An arginine projecting from a helix of the bacterial toxin ParE3 was the landmark of this binding site, where a loop of the 74-residue minibinder met it with backbone, an aromatic ring and a carboxylate. All structures and effects on binding described here were computed from modelled complexes, and none was measured.

The target sequence was: MNKYSVLWTKTAEQDLGNIIDYIAQDSLERSLEILHTIRTSASALTSMPERGRIVPELKVHGISTYRELVISPWRMIYRTEGKYVMILTVIDGRRNLEDILLDRLLYSDK

The starting binder was: MSKKEKIELFLAFLEKYLDLFKKYKANGGKNDPDSEEFYPFNPSYDSPEGLLQWLIDYLKRSGRYEEYAKKYLQ

The predicted pose of the binder on its target:
Amino acid sequence: MNKYSVLWTKTAEQDLGNIIDYIAQDSLERSLEILHTIRTSASALTSMPERGRIVPELKVHGISTYRELVISPWRMIYRTEGKYVMILTVIDGRRNLEDILLDRLLYSDK
Amino acid sequence: MSKKEKIELFLAFLEKYLDLFKKYKANGGKNDPDSEEFYPFNPSYDSPEGLLQWLIDYLKRSGRYEEYAKKYLQ
């Protein structure tokens, strides 16, 4: 049985922090519950990296290298590289994936 | 911009982490001292106290701890 190392990218950590900070404005306790849920979902990838589905928006374009776990309403997008699982981003699943990318490109330049 | 062009930009964004990951592996599974690009899973954050500590650590890394502490802690 293979065991994978889960890595969070800086982007994914920032996404998680922004989600948790937003919820903490109303309830710190609720924000910690959600943080726990997201982290425990990610920890399952240490032994079962195929647990998530292929990102549908990428699959329809013939790209099968990225998977996601859905922790409603968020989508945690990841890929496996050797013995590593890289958590690449955590996005609001109610938004179009394409629109999120455009926003990041426009606003990541400050 | 077409849907296909947006997907290609999204892939380029995701693939920048492949290059950063190569550096991380070449460093023996460590970040460059000047840049924290990867955060390994840390089970010490799995307790209620650990989750709060994770939030505090994040706020300090993002430069927002003083703002948060002023609002909620004093």

That arginine was target Arg39. Elsewhere, the binder's first helix covered a largely hydrophobic surface, its short strand paired with the target strand around Trp8, and its second and third helices faced the target's helices. Each variant was compared with its parent, the best design at that point. Residues belong to the binder unless assigned to the target.

The change p.Tyr68Phe removed a hydroxyl in the third helix, where tyrosine had only grazed target Asp21, Ala24 and Leu28. With this change, affinity was predicted to increase. Phe68 settled against target Ala24 and Leu28, perhaps because the plain ring fitted this nonpolar patch more easily in the starting design. The variant became the parent.

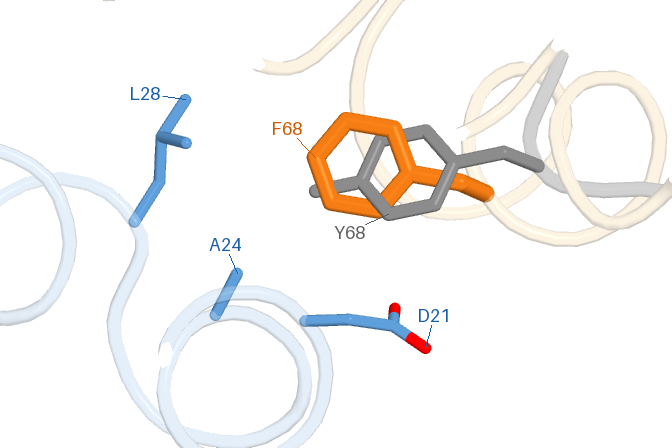
The p.Tyr68Phe site, with the old side chain in gray, the new one in orange, and target Asp21, Ala24 and Leu28 in blue. Each close-up shows one of several predicted models, with close polar atoms joined by dashes; only those that persist from model to model count as bonds in the text.

In the second helix, p.Leu55Tyr replaced a leucine resting on target Ile20. This form of the binder was predicted to grip the target far more tightly. Tyr55 kept that contact, extended across target Asp21, Ala24 and Leu28, and hydrogen-bonded to the aspartate. A large ring with a polar tip apparently suited this mixed surface, and the change was carried forward.

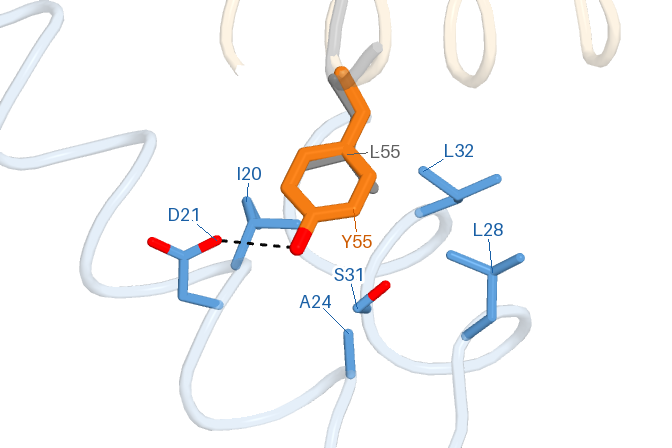
The p.Leu55Tyr site with target Ile20, Asp21, Ala24 and Leu28.

In the strand, p.Phe38Val shortened a side chain lying across target Leu7, Thr9 and Met86. Introducing it greatly decreased the computed affinity. The binder could no longer be placed reliably on the target, so loss of the ring's broad hydrophobic cover remained only a plausible explanation.

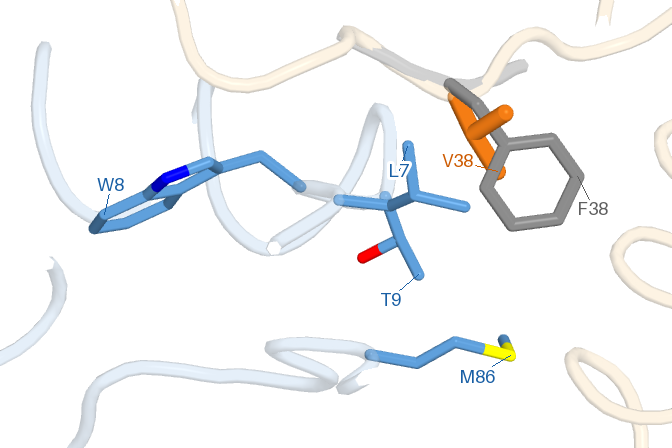
The p.Phe38Val site with target Leu7, Trp8, Thr9 and Met86.

The change p.Arg61Tyr replaced a second-helix arginine that formed a salt bridge with target Glu13. Predicted binding went down. The tyrosine merely brushed target Lys10, suggesting that a neutral ring had little to offer in exchange for the charge pair.

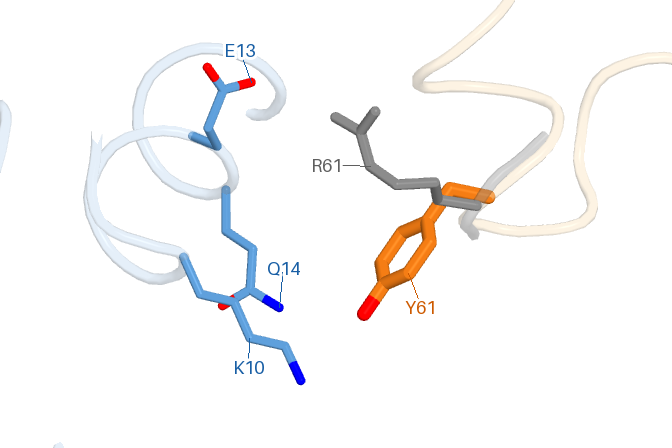
The p.Arg61Tyr site with target Lys10, Glu13 and Gln14.

In the loop after the strand, p.Asn42Gln lengthened a residue whose backbone hydrogen-bonded to target Arg39. A binder carrying it was expected to lose affinity. The backbone bond survived, and although Lys3 lost its salt bridge to target Glu98, the local contacts did not explain the result.

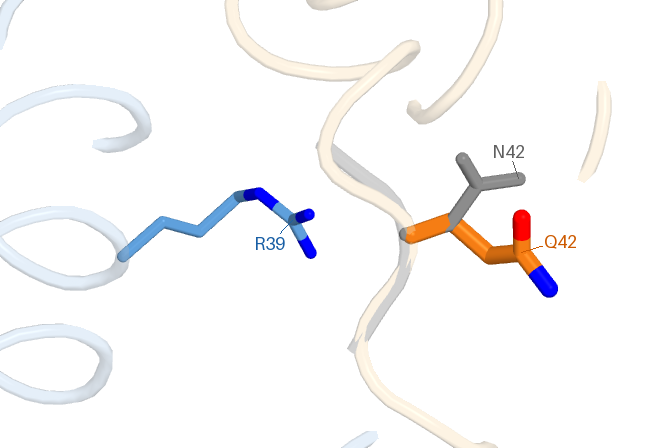
The p.Asn42Gln site with target Arg39.

The change p.Leu9Gly removed a first-helix side chain that leaned on target Leu105. In this case, affinity was predicted to stay about the same. Glycine made only glancing contact with target Leu101, so the leucine's packing seemed dispensable. The parent was retained.

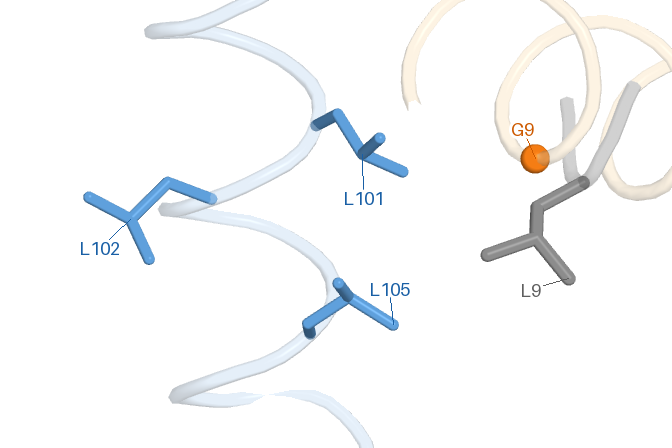
The p.Leu9Gly site with target Leu101, Leu102 and Leu105.

In the loop, p.Tyr45Gln replaced the ring lying against target Arg39. The glutamine form held the target less tightly in the predictions. Gln45 hydrogen-bonded to the arginine, but Phe41 and the Asn42 backbone both lost contact with it. The ring had probably helped to position the arginine for these neighbours.

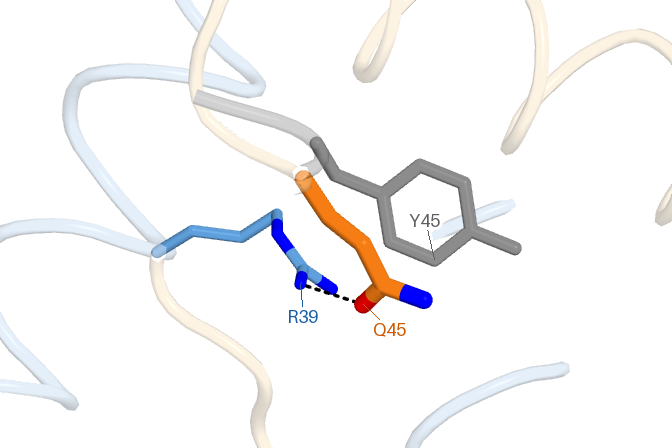
The p.Tyr45Gln site with target Arg39.

The change p.Leu59Gly altered a second-helix residue that only just reached target Asp21. Its introduction decreased the modelled affinity. Gly59 had no lasting target contact, and neighbouring Tyr58 lost its hydrogen bonds to target Gln14 and Asp21. Glycine, which favors helices poorly, may have loosened the support for that tyrosine.

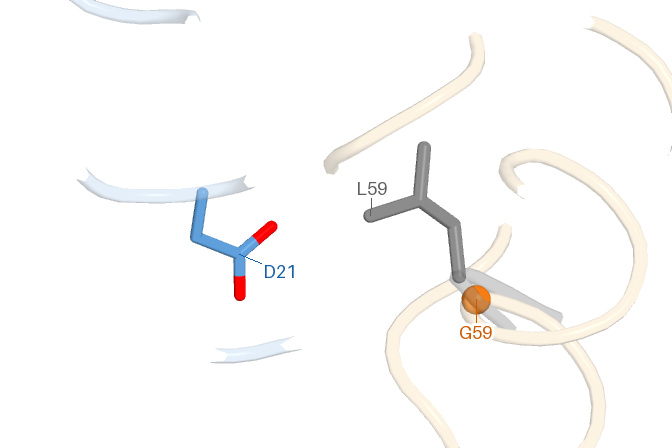
The p.Leu59Gly site with target Asp21.

In the same helix, p.Trp54Tyr exchanged an indole seated against target Glu13, Leu16, Gly17 and Leu35 for a smaller ring. Predicted binding fell sharply. Tyr54 gained a hydrogen bond to target Glu13 and contact with target Arg39, but no longer reached target Gly17. The additions apparently could not replace the indole's size and shape.

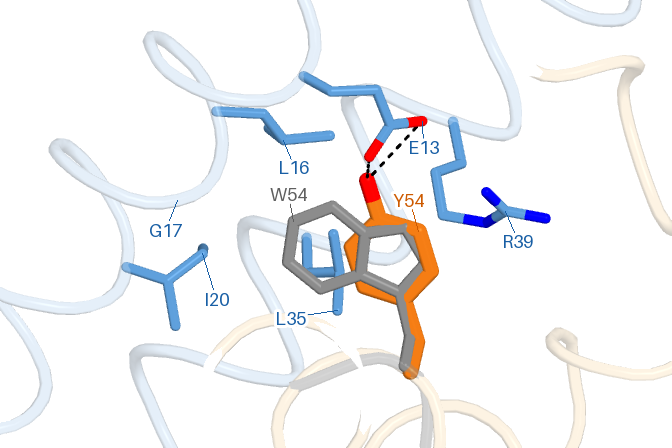
The p.Trp54Tyr site with target Glu13, Leu16, Gly17, Leu35 and Arg39.

The change p.Phe68Asp put a carboxylate where the parent's third-helix ring touched target Leu28. With the binder carrying it, affinity was expected to hold roughly steady. Asp68 made no persistent target contact. The earlier benefit of phenylalanine may have become redundant once Tyr55 covered the same patch, although Phe68 stayed in the parent.

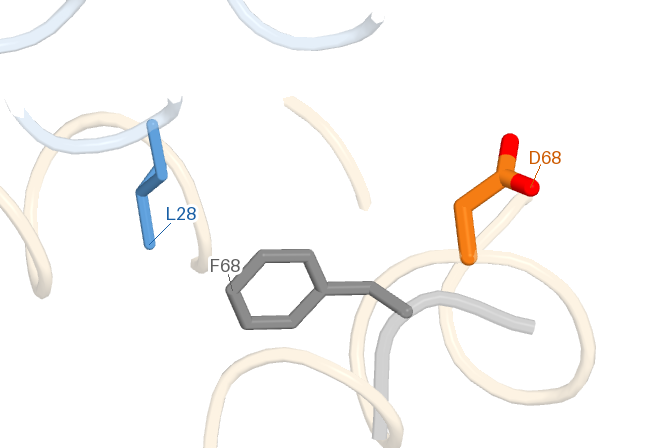
The p.Phe68Asp site with target Leu28.

One variant combined p.Tyr39Ile with p.Phe68Leu. In the strand, Tyr39 had paired through its backbone with target Trp8 and lain against target Lys10 and Glu13, while Phe68 had touched target Leu28. With both changes, affinity was predicted to decrease. Ile39 kept the pairing but lost target Lys10, and Leu68 had no stable partner. The tolerance of aspartate at position 68 pointed toward the strand change, but neither was tested alone.

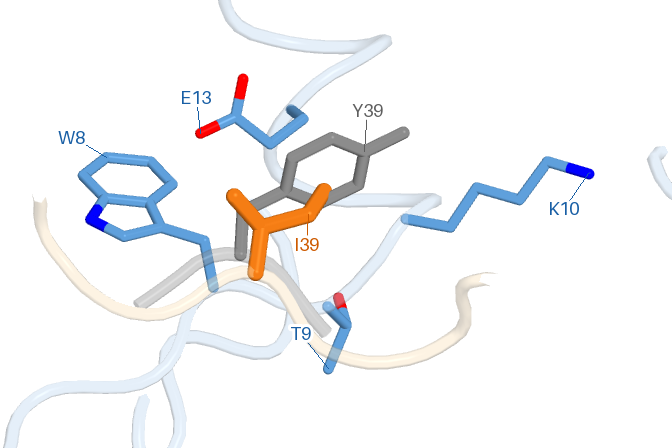
The p.Tyr39Ile site with target Trp8, Lys10 and Glu13.

Another paired p.Phe38Ile with p.Tyr58Phe. Phe38 had covered target Leu7, Thr9 and Met86, while Tyr58, in the second helix, had rested on target Gly17 and Asp21 and hydrogen-bonded to target Gln14, Asn18 and Asp21. This form was predicted to grip less tightly. Ile38 retained only target Leu7, and Phe58 only target Gly17. Reduced packing, the missing hydroxyl or both could have been responsible.

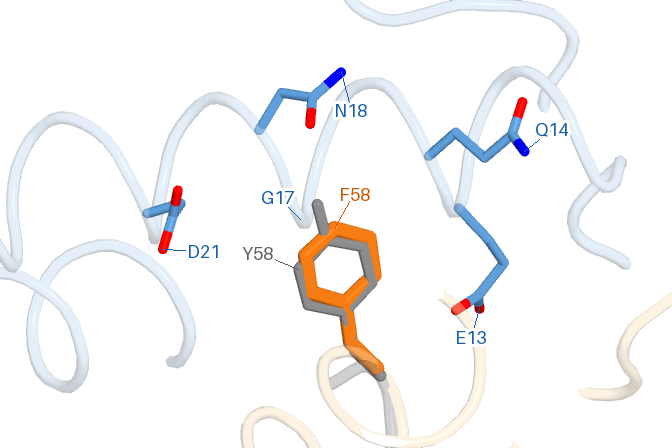
The p.Tyr58Phe site with target Gln14, Gly17, Asn18 and Asp21.

The change p.Lys16Asp reversed the charge of a first-helix residue with no regular partner on the target. Introducing it left the computed affinity essentially unchanged. Aspartate likewise stayed out of the interface, which probably explained the tolerance, and the parent was kept.

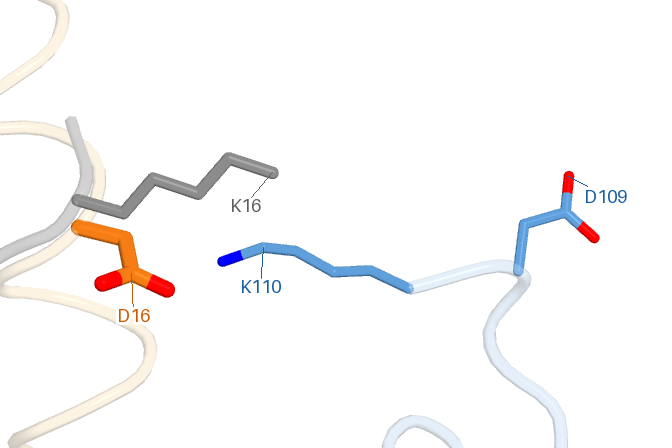
The p.Lys16Asp site with target Asp109 and Lys110.

The changes p.Tyr39Phe and p.Leu51Ala trimmed the strand residue beside target Lys10 and Glu13 and a second-helix leucine touching target Leu32, Leu35 and His36. Predicted binding stayed about level. Phe39 preserved the tyrosine's contacts and Ala51 still met target Leu35 and His36. The loop lost some of its hold on target Arg39, possibly offset by new packing from Pro48, Trp54 and Tyr55. Neither change was kept.

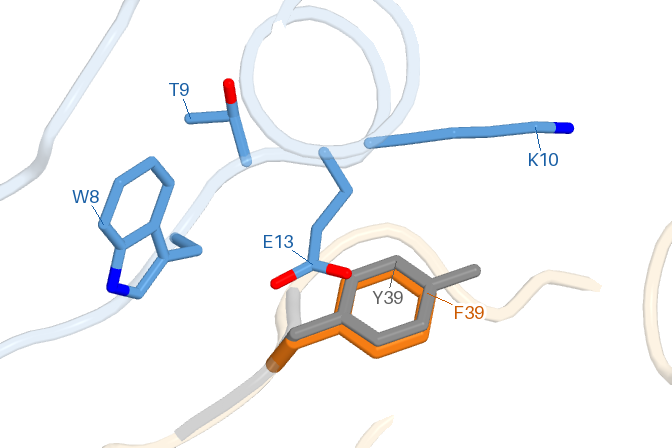
The p.Tyr39Phe site with target Trp8, Lys10 and Glu13.

The change p.Leu11Val was made together with p.Ser62Gln. Leu11, in the first helix, had touched target Ile63 and Tyr66, whereas Ser62, in the second, had no consistent target contact. For a binder carrying both, affinity was expected to rise. Val11 sat against target Leu58 and Ile63, Gln62 hydrogen-bonded to target Gln14, and Lys4 gained contact with target His61. Either the repacking or glutamine's longer reach may have helped, and both changes passed into the new parent.

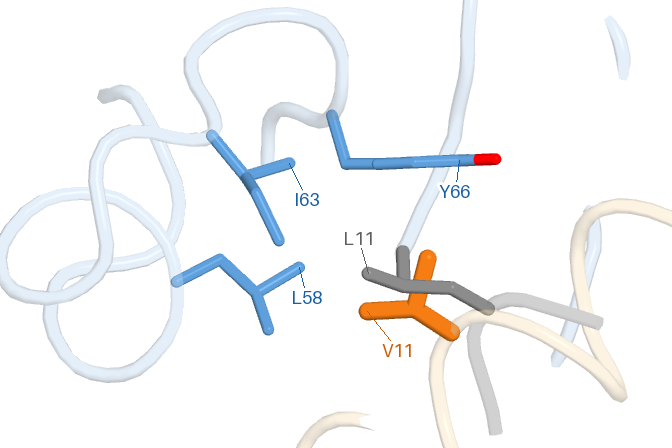
The p.Leu11Val site with target Leu58, Ile63 and Tyr66.

On that background, p.Tyr58Leu replaced the ring that covered target Gly17 and bonded to target Gln14, Asn18 and Asp21. With this change, affinity was predicted to decrease steeply. Leu58 touched only target Glu13, and both Trp54 and Tyr55 lost some packing. The tyrosine therefore seemed to help seat its neighbours as well as supplying hydrogen bonds.

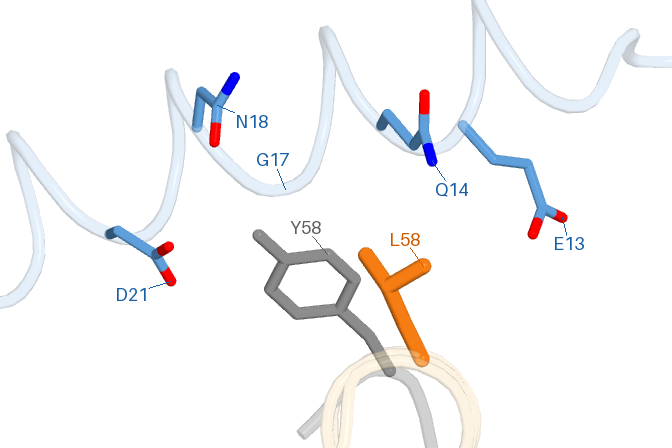
The p.Tyr58Leu site with target Glu13, Gln14, Gly17, Asn18 and Asp21.

Together, p.Tyr55Leu and p.Tyr58Arg replaced the tyrosines that converged on target Asp21. The resulting form had a much weaker predicted grip. Leu55 only skimmed target Ile20 and Leu28, Arg58 scarcely reached target Glu13, and Gln62 lost its hydrogen bond. A positive charge near acidic residues apparently could not make up for the rings, although the arginine's own effect was not isolated.

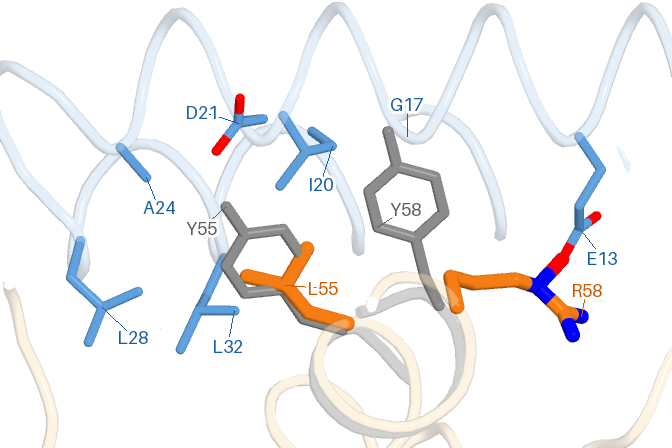
The p.Tyr55Leu and p.Tyr58Arg sites with target Glu13, Gly17, Ile20, Asp21 and Leu28.

The changes p.Tyr24Ile and p.Pro40Trp altered a first-helix residue touching target Leu7 and Tyr84 and a strand residue touching the same leucine. Introducing them greatly decreased the modelled affinity. Trp40 reached both target residues, but Ile24 disengaged, and Val11 and Leu18 lost contact with target Ile63 and Arg79, respectively. The first helix may have been unseated by the lost ring, the added bulk or both.

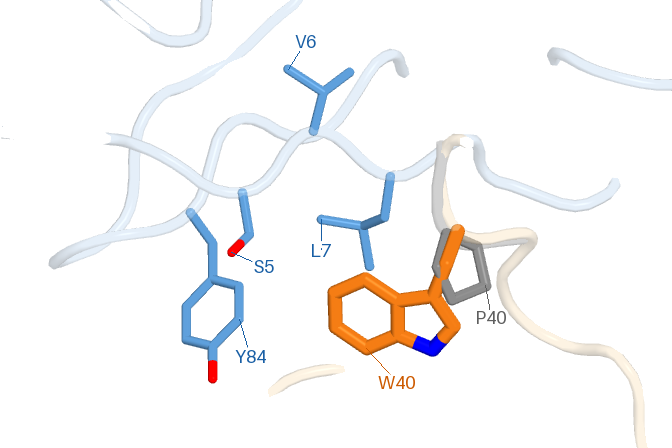
The p.Pro40Trp site with target Val6, Leu7 and Tyr84.

The change p.Phe13Trp accompanied p.Tyr55Lys. Phe13, in the first helix, had met target Thr11 and Leu101, while Tyr55 had spanned target Ile20, Asp21, Ala24 and Leu28. Predicted binding dropped a long way. Trp13 added target Thr89 and Arg104, but Tyr17 lost its bond to the backbone of target Thr11, and Lys55 offered only a salt bridge to target Asp21. A cost from lost packing at position 55 would fit the earlier variants, though tryptophan may also have contributed.

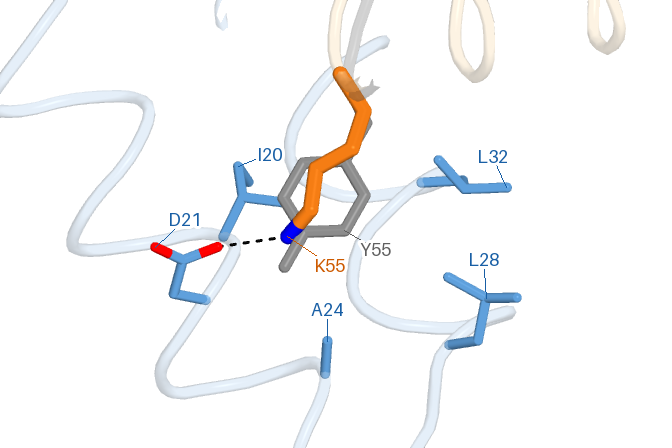
The p.Tyr55Lys site with target Ile20, Asp21, Ala24 and Leu28.

The best design overall carried p.Leu11Val, p.Leu55Tyr, p.Ser62Gln and p.Tyr68Phe. It was predicted to bind far better than the starting binder, and its interface was modelled with confidence.

Its sequence was: MSKKEKIELFVAFLEKYLDLFKKYKANGGKNDPDSEEFYPFNPSYDSPEGLLQWYIDYLKRQGRYEEFAKKYLQ

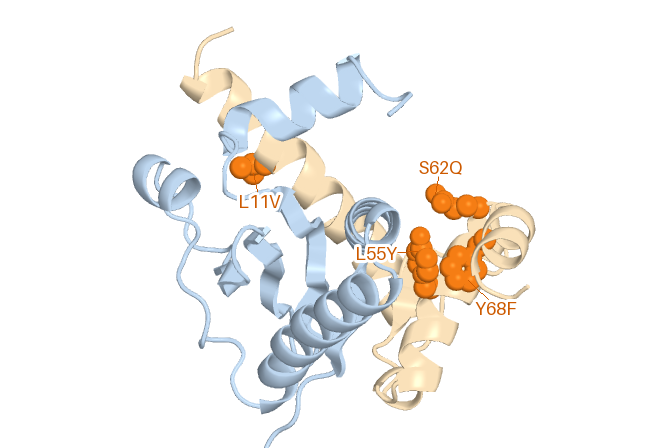
The final complex, with the target in pale blue, the binder in pale orange, and side chains that differ from the start as orange spheres.

Taken together, the predictions favored large aromatic side chains along the second helix: tryptophan at position 54 against target Leu16, Gly17 and Leu35, and tyrosines at 55 and 58 that combined packing with hydrogen bonds around target Asp21. Arginine at 61 supplied a charge partner for target Glu13, and leucine at 59 appeared to support the helix. In the strand and loop, the preference was for phenylalanine at 38 over target Leu7 and Met86, probably an aromatic ring at 39, and Asn42 and Tyr45 beside target Arg39. Val11 and Gln62 were favored as a pair, as was keeping Tyr24 and Pro40. Phe10, Tyr17 and Phe21 lined the first helix's interface but were never varied.

Positions 9 and 16 tolerated the changes tried, as did position 68 with aspartate once Tyr55 was present. The predictions argued against shrinking the central aromatics, trading the paired tyrosines for aliphatic or charged residues, and placing glycine at 59. A new hydrogen bond or salt bridge did not rescue predicted binding in variants that gave up a well-fitted ring.